The starting design is a 64-residue minibinder with three helices, directed at a histidine phosphatase family protein from Bacilli. The target sequence may represent a single domain of that protein.

Target: MITNIYFIRHAESPFIFGKEKERPLSEKGFKDAKTIADKLSHIHFDQFISSSYNRAIQTVEPLANGAPIKLYKELREKTLKGAYKSSEEEIENAIEMSLEDHEFKLEGGETTKEVLERSIPVIESILQDETLKTVAIGTHGNIMTIIMNYYRPEIGYEFWKSTTKPDVYQCTFEGSKLKEITRI

Starting design: QELTRQEKEEIMVDDLFEKNPEFEEKHMKEFHKQIPDPDLQSDADFMKLFYEMAKAEGYEVKQF

Predicted complex (target, then binder):
Amino acid sequence: MITNIYFIRHAESPFIFGKEKERPLSEKGFKDAKTIADKLSHIHFDQFISSSYNRAIQTVEPLANGAPIKLYKELREKTLKGAYKSSEEEIENAIEMSLEDHEFKLEGGETTKEVLERSIPVIESILQDETLKTVAIGTHGNIMTIIMNYYRPEIGYEFWKSTTKPDVYQCTFEGSKLKEITRI
Amino acid sequence: QELTRQEKEEIMVDDLFEKNPEFEEKHMKEFHKQIPDPDLQSDADFMKLFYEMAKAEGYEVKQF
Repeated sequence: MITNIYFIRHAESPFIFGKEKERPLSEKGFKDAKTIADKLSHIHFDQFISSSYNRAIQTVEPLANGAPIKLYKELREKTLKGAYKSSEEEIENAIEMSLEDHEFKLEGGETTKEVLERSIPVIESILQDETLKTVAIGTHGNIMTIIMNYYRPEIGYEFWKSTTKPDVYQCTFEGSKLKEITRI
Repeated sequence: QELTRQEKEEIMVDDLFEKNPEFEEKHMKEFHKQIPDPDLQSDADFMKLFYEMAKAEGYEVKQF
């Protein structure tokens, strides 16, 4: 059984204090989400799926074009750390370490193992559903990398660092085996 | 109904920023400079900088 999953990293979304779940796309982010919809307009999607976070939903909405979007809180971004000051370099180093050691986390964050435990059952439920040949999944950069790393271990920190907001990866599965990744 | 710590901080920040748009601009510029990627920024990093800058500029702020 062949399943195509289009993983879509959400478009640009500026920080809003206290509104991590709700923060919308920027004006540029909305324009880029529309560009994704245009680029993929020739594809029939059996289902549209997203993390429950607004920026991921809004990125998929133009592609869905009024069709329902099924939400999974399990596809939300990895919690990186607790309530303390860190540099961007320290956070990026932690992302790299967490992809190499699935038990690693910064204090107050999630491990990669914990992210896999919540997210992979969702992915496997999609792969096992014979009615779902092609789906779109709106999600986030770190968790998208973690999911792909699970199926293809050579995907790691350099992949995460190379992705943009937004970004689209067509992942072709045969059963539970990731056979091909095409960046769109 | 009792407001959470987070809700009290949100109200205080919103009020100070609305009354002092130059402070808001300065704070957000510094915050983005310290952690440029919004997806790596956190509410905790935001609040720590907010308290530091507000106190340095003489604003009355309450810690909850």

Every structure and binding outcome described here is computed, and none has been measured.

The binder gathers around two aromatic residues in a target loop. Its E9, E10, V13, D43 and M47 lie against target F17, its F31, P38 and Q41 meet target F15, and its F46 touches both rings. In the binder loop between helices 2 and 3, D39 forms salt bridges with target R9, R23 and K165, while L40 rests on target E88 and I91. From helix 3, binder D45 pairs with target K81.

Each candidate is made from, and compared with, the best design so far, called the reference. Replacements always refer to the binder.

## Candidate 1: D37→S

For binding to the target, D37→S is predicted to be detrimental. This loop aspartate sits near the like charge of target E88, but also forms a salt bridge with target K165. Serine removes both the repulsion and the attraction, and the result suggests that the attraction matters more. The variant cannot be placed reliably on the target, so that reading is tentative. D37 stays.

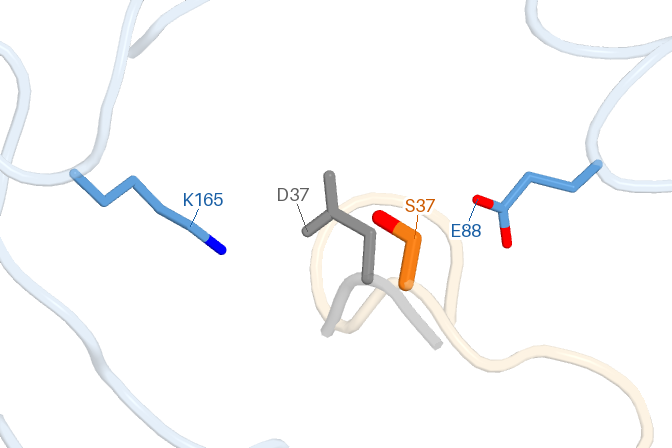
D37→S beside target E88 and K165, with the old side chain in gray, the new one in orange and target residues in blue. Here and below, any dashes link polar atoms that lie close in one sampled model; only those that persist from model to model count as bonds in the text.

## Candidate 2: L40→F and F46→W

Carrying L40→F and F46→W, the modelled complex appears far less stable than the reference. Binder L40 fits against target E88 and I91, and binder F46, in helix 3, against target F15 and F17. Both replacements add bulk where space may be limited, and no dependable binding geometry emerges. Either or both could be responsible, and neither is kept.

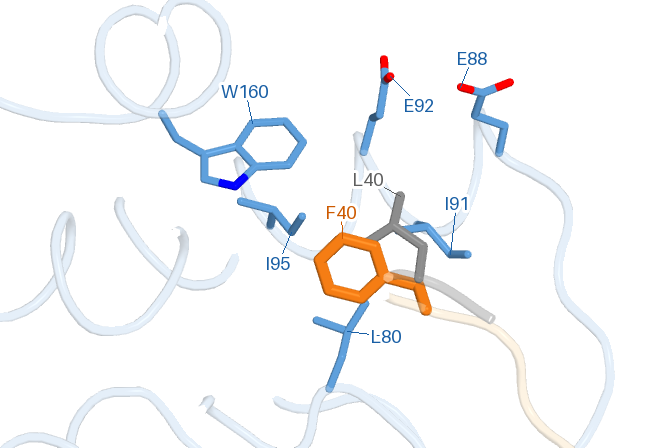
L40→F among target L80, E88, I91, E92, I95 and W160.

## Candidate 3: E10→M and F31→L

In the prediction, E10→M with F31→L appears beneficial to binding. Position 10 in helix 1 contacts target F17 before and after, but methionine offers the ring a flexible, nonpolar partner in place of a charged one. In helix 2, leucine only grazes target F15, which the phenylalanine lay against. Binder S42 gains a hydrogen bond to target K81, and binder V13 loses contact with F17.

The methionine is a plausible source of the gain, though the two effects cannot be separated. Both replacements enter the reference.

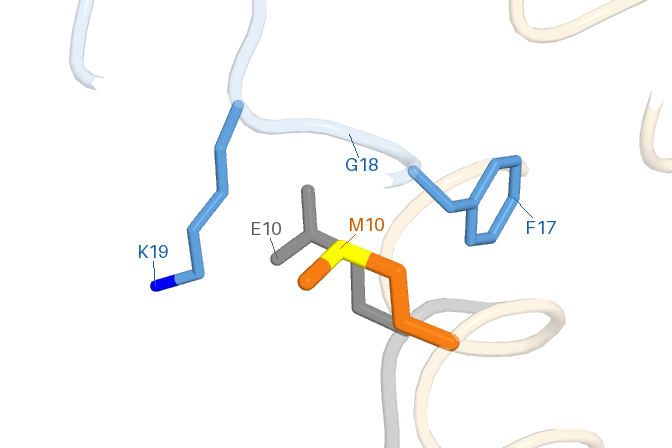
E10→M next to target F17, G18 and K19.

## Candidate 4: D45→S and K55→E

The variant with D45→S and K55→E, both in helix 3, is judged about equal to the reference in predicted binding. Binder D45 pairs with target K81, touches K85 and hydrogen-bonds to the backbone of S86, whereas serine merely brushes target Y84. Position 55 has no lasting contact with either charge.

Binder S42 and A44 also lose their contacts with target K81 and A83, respectively, while binder I35 gains one with target I91. The contacts do not readily explain why these losses cost so little. The reference is unchanged.

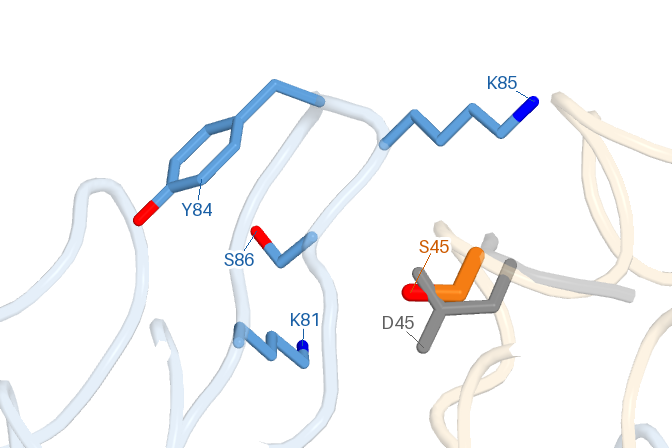
D45→S with target K81, Y84, K85 and S86.

## Candidate 5: I35→Y

For predicted binding, I35→Y is strongly detrimental. The loop isoleucine makes only glancing contact with target S86 and E88. Tyrosine is longer and can hydrogen-bond, but this variant has no trustworthy placement on the target, leaving no contacts to explain the drop. The reference retains I35.

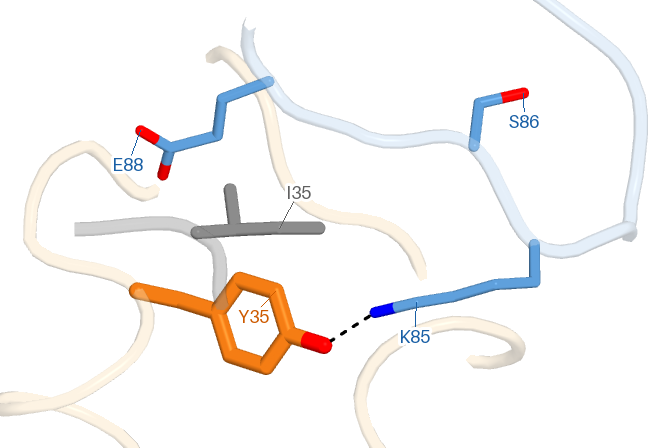
I35→Y near target K85, S86 and E88.

## Candidate 6: Q6→L and E9→Q

With Q6→L and E9→Q in helix 1, the computed complex appears more stable than the reference. Binder Q6 hardly reaches target F17 and G18, while leucine settles against both. Position 9 stays on F17 but sheds its charge, and binder V13 regains contact with the same ring.

A less polar surface around the target phenylalanine probably helps, although the credit belongs to the pair. Both replacements are carried forward.

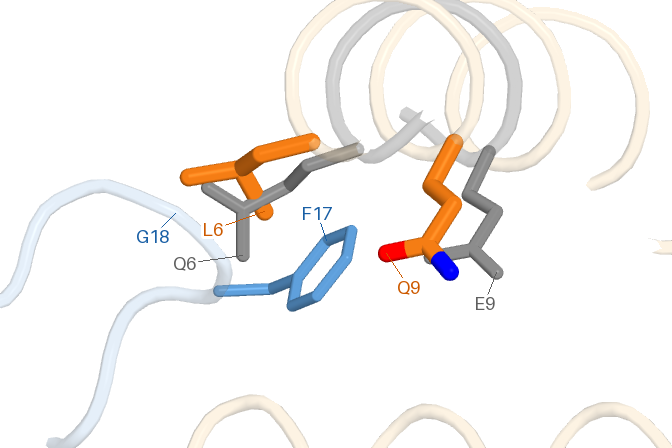
Q6→L and E9→Q beside target F17 and G18.

## Candidate 7: P36→Y and D45→E

P36→Y with D45→E appears highly detrimental to modelled binding. In the reference, binder P36 lies against target E88 and binder D45 forms its salt bridge with target K81. The variant's position on the target is uncertain.

Removing proline may loosen the binding loop, and glutamate carries the same charge as aspartate one carbon farther out, which may spoil the fit. The result does not distinguish these possibilities, and both replacements are dropped.

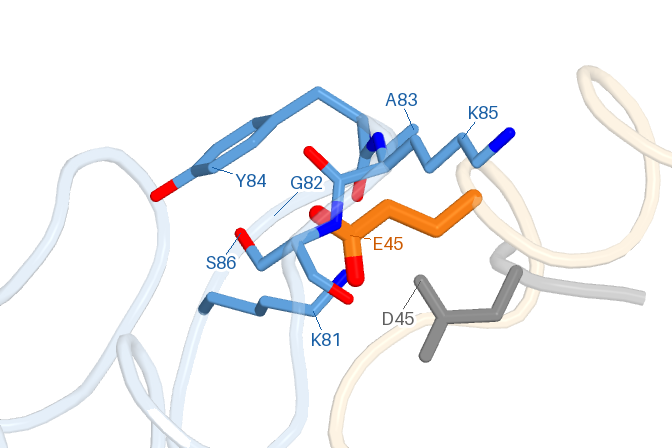
D45→E, with the variant laid onto the reference's pose, alongside target residues K81 through S86.

## Candidate 8: I35→Y

The I35→Y variant, now built on the reference containing L6 and Q9, is judged better in predicted binding. Where isoleucine only skims target S86 and E88, tyrosine hydrogen-bonds to the S86 backbone. Binder D37 gains a backbone hydrogen bond to target E88 and binder L40 reaches target E92, although binder L31 loses contact with target F15.

These additions may secure the loop against the target. Yet the same replacement fares far worse in candidate 5, whose sequence differs only at positions 6 and 9. Its predicted effect therefore depends on the background, in a way the contacts do not explain. Y35 joins the reference.

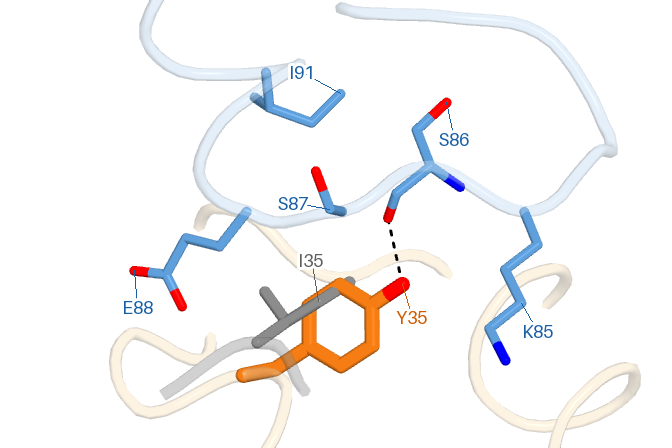
I35→Y with target K85, S86, S87, E88 and I91.

## Candidate 9: K48→S

For binding to the target, K48→S is computed to be beneficial. Position 48 in helix 3 touches target K85 as either lysine or serine. The small, neutral side chain presumably preserves that contact while relieving repulsion between two positive charges. S48 is kept.

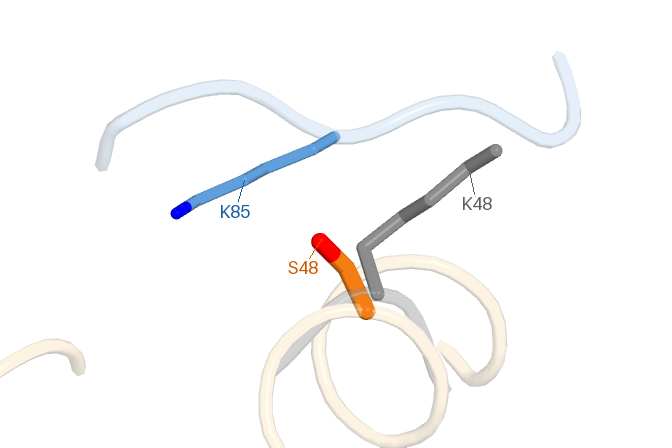
K48→S next to target K85.

## Candidate 10: H27→V and S42→T

Carrying H27→V and S42→T, the predicted complex appears less stable than the reference. Position 27 in helix 2 makes no sustained contact in either form. In the loop, serine's hydrogen bond to target K81 gives way to threonine's faint contact with target F15 and K81.

Binder P38 loses contact with target F15, as does binder L40 with target W160. New contacts from binder L31 to F15, and from binder Y35 to target S86 and E88, evidently do not compensate. Threonine's extra methyl may disturb the loop, but valine could also affect helix 2. Neither is adopted.

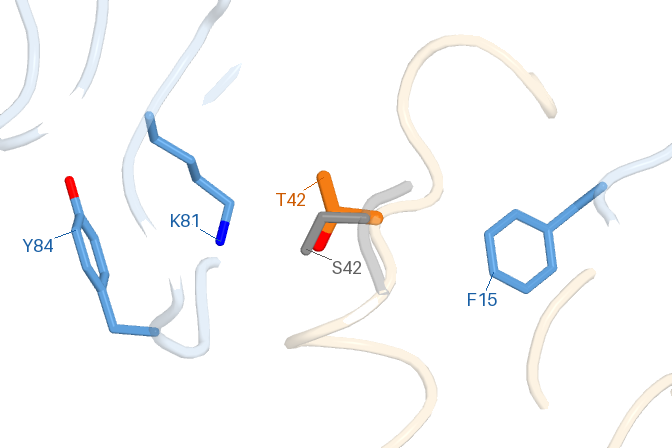
S42→T near target F15, K81 and Y84.

## Candidate 11: K33→R and S42→T

K33→R with S42→T appears inconsequential for predicted binding. Neither basic residue at position 33 in helix 2 engages the target consistently. Threonine again lacks serine's hydrogen bond, but here it rests against target K81.

That hydrogen bond thus seems dispensable in this setting, and the loss in candidate 10 cannot be assigned to threonine alone. The reference stands.

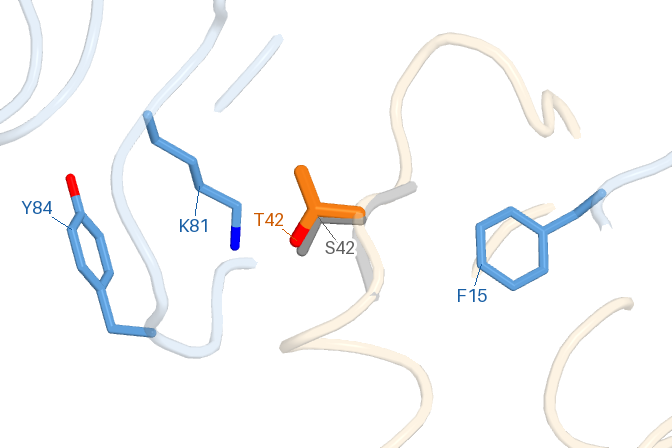
S42→T with target F15, K81 and Y84.

## Candidate 12: Y59→F

Set against the reference, the Y59→F variant has roughly equivalent computed binding. This loop position near the binder's C-terminus has no persistent target contact before or after, so the lost hydroxyl probably contributes little to the interface. Y59 remains.

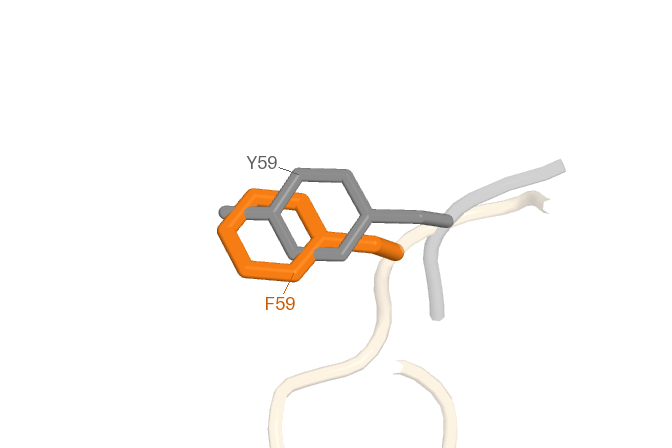
Y59→F, with no target residue close enough to be drawn.

## Candidate 13: L6→G and Q9→L

For binding to the target, L6→G with Q9→L is expected to be detrimental. Binder L6 covers target F17 and G18, whereas glycine scarcely meets F17. Position 9 stays against the ring as leucine.

Losing the side chain at position 6 is the likelier cause, especially as glycine tends to destabilize helices, but neither replacement is tested alone. The reference keeps L6 and Q9.

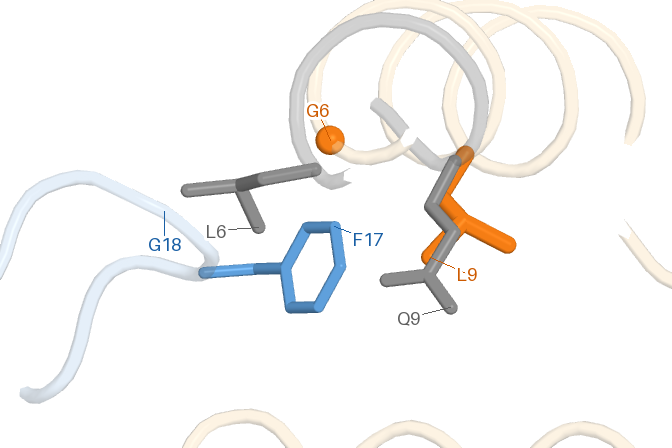
L6→G and Q9→L beside target F17 and G18.

## Candidate 14: E2→P and Q41→A

With E2→P and Q41→A, the modelled complex appears more stable than the reference. Position 2, ahead of helix 1, has no regular target contact in either form. At loop position 41, alanine maintains the contact with target F15 using only a methyl group. Binder L31 returns to F15, and binder Y35 comes to rest on target E88.

A smaller, nonpolar residue may let the binder close more snugly around F15, though an indirect contribution from proline remains possible. Both replacements are carried forward.

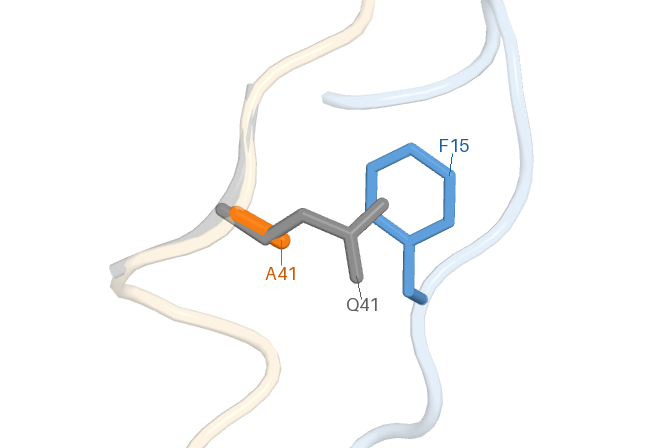
Q41→A next to target F15.

## Candidate 15: E18→S

E18→S appears to make little difference to computed binding. Neither glutamate nor serine at this helix 1 position holds a contact with the target, which fits the neutral result. The replacement is not retained.

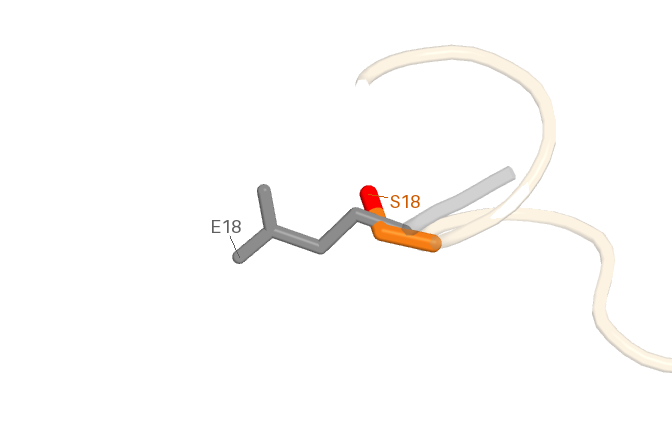
E18→S, with no target residue near enough to show.

## Candidate 16: M47→E

The M47→E variant is judged about level with the reference in predicted binding. Methionine in helix 3 lies against target F17, while glutamate makes no stable target contact. Other binder residues still surround the ring, which may make this contact expendable. M47 stays.

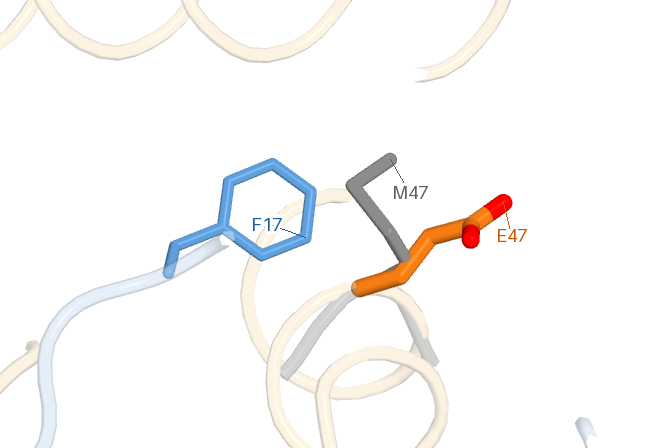
M47→E near target F17.

## The final design

The best design overall is candidate 14. It carries E2→P, Q6→L, E9→Q, E10→M, F31→L, I35→Y, Q41→A and K48→S. Its predicted binding is far better than that of the starting design, and its interface is modelled with confidence.

Final design: QPLTRLEKQMIMVDDLFEKNPEFEEKHMKELHKQYPDPDLASDADFMSLFYEMAKAEGYEVKQF

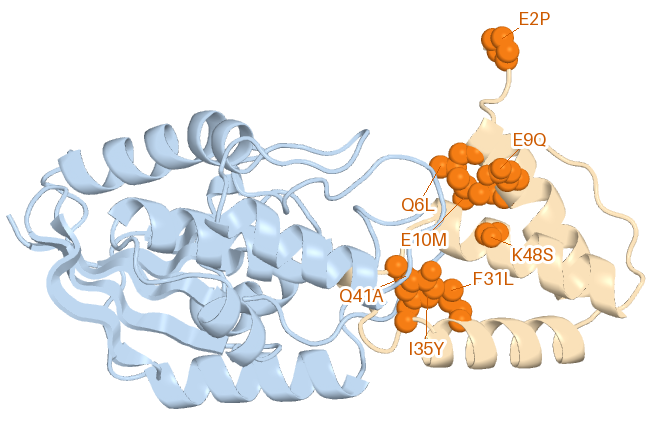
The whole final complex, with the target in pale blue, the binder in pale orange and side chains that differ from the start as orange spheres.

## What this target wants from a binder

The predictions favor a largely nonpolar surface around target F17 and G18, supplied by binder L6, M10 and V13 together with an uncharged Q9. Binder F46 spans target F17 and F15, and the compact nonpolar residues L31, P38 and A41 complete the cover of F15. The replacements favored here arrive in pairs, so their individual contributions are uncertain.

In the binder loop, the favored designs keep acidic residues facing the target's basic ones: D37 pairs with target K165, and D39 with target R23 and K165 while hydrogen-bonding to H10. Binder L40 provides an aliphatic side chain against target E88, I91, E92 and W160. Binder Y35 hydrogen-bonds to the backbone of target S86, but is favored only in the background containing L6 and Q9.

In helix 3, binder D43 hydrogen-bonds to the backbone of target G18, and a small, neutral residue at position 48 is preferred to lysine opposite target K85. Binder S42 and D45 engage target K81, and M47 touches target F17, though each can be replaced in at least one candidate with little predicted change.

The predictions argue against removing the charge at binder position 37, enlarging L40 and F46 together, and the pairs P36→Y with D45→E, L6→G with Q9→L, and H27→V with S42→T. Single replacements away from the interface, at binder positions 18 and 59, bring no predicted gain.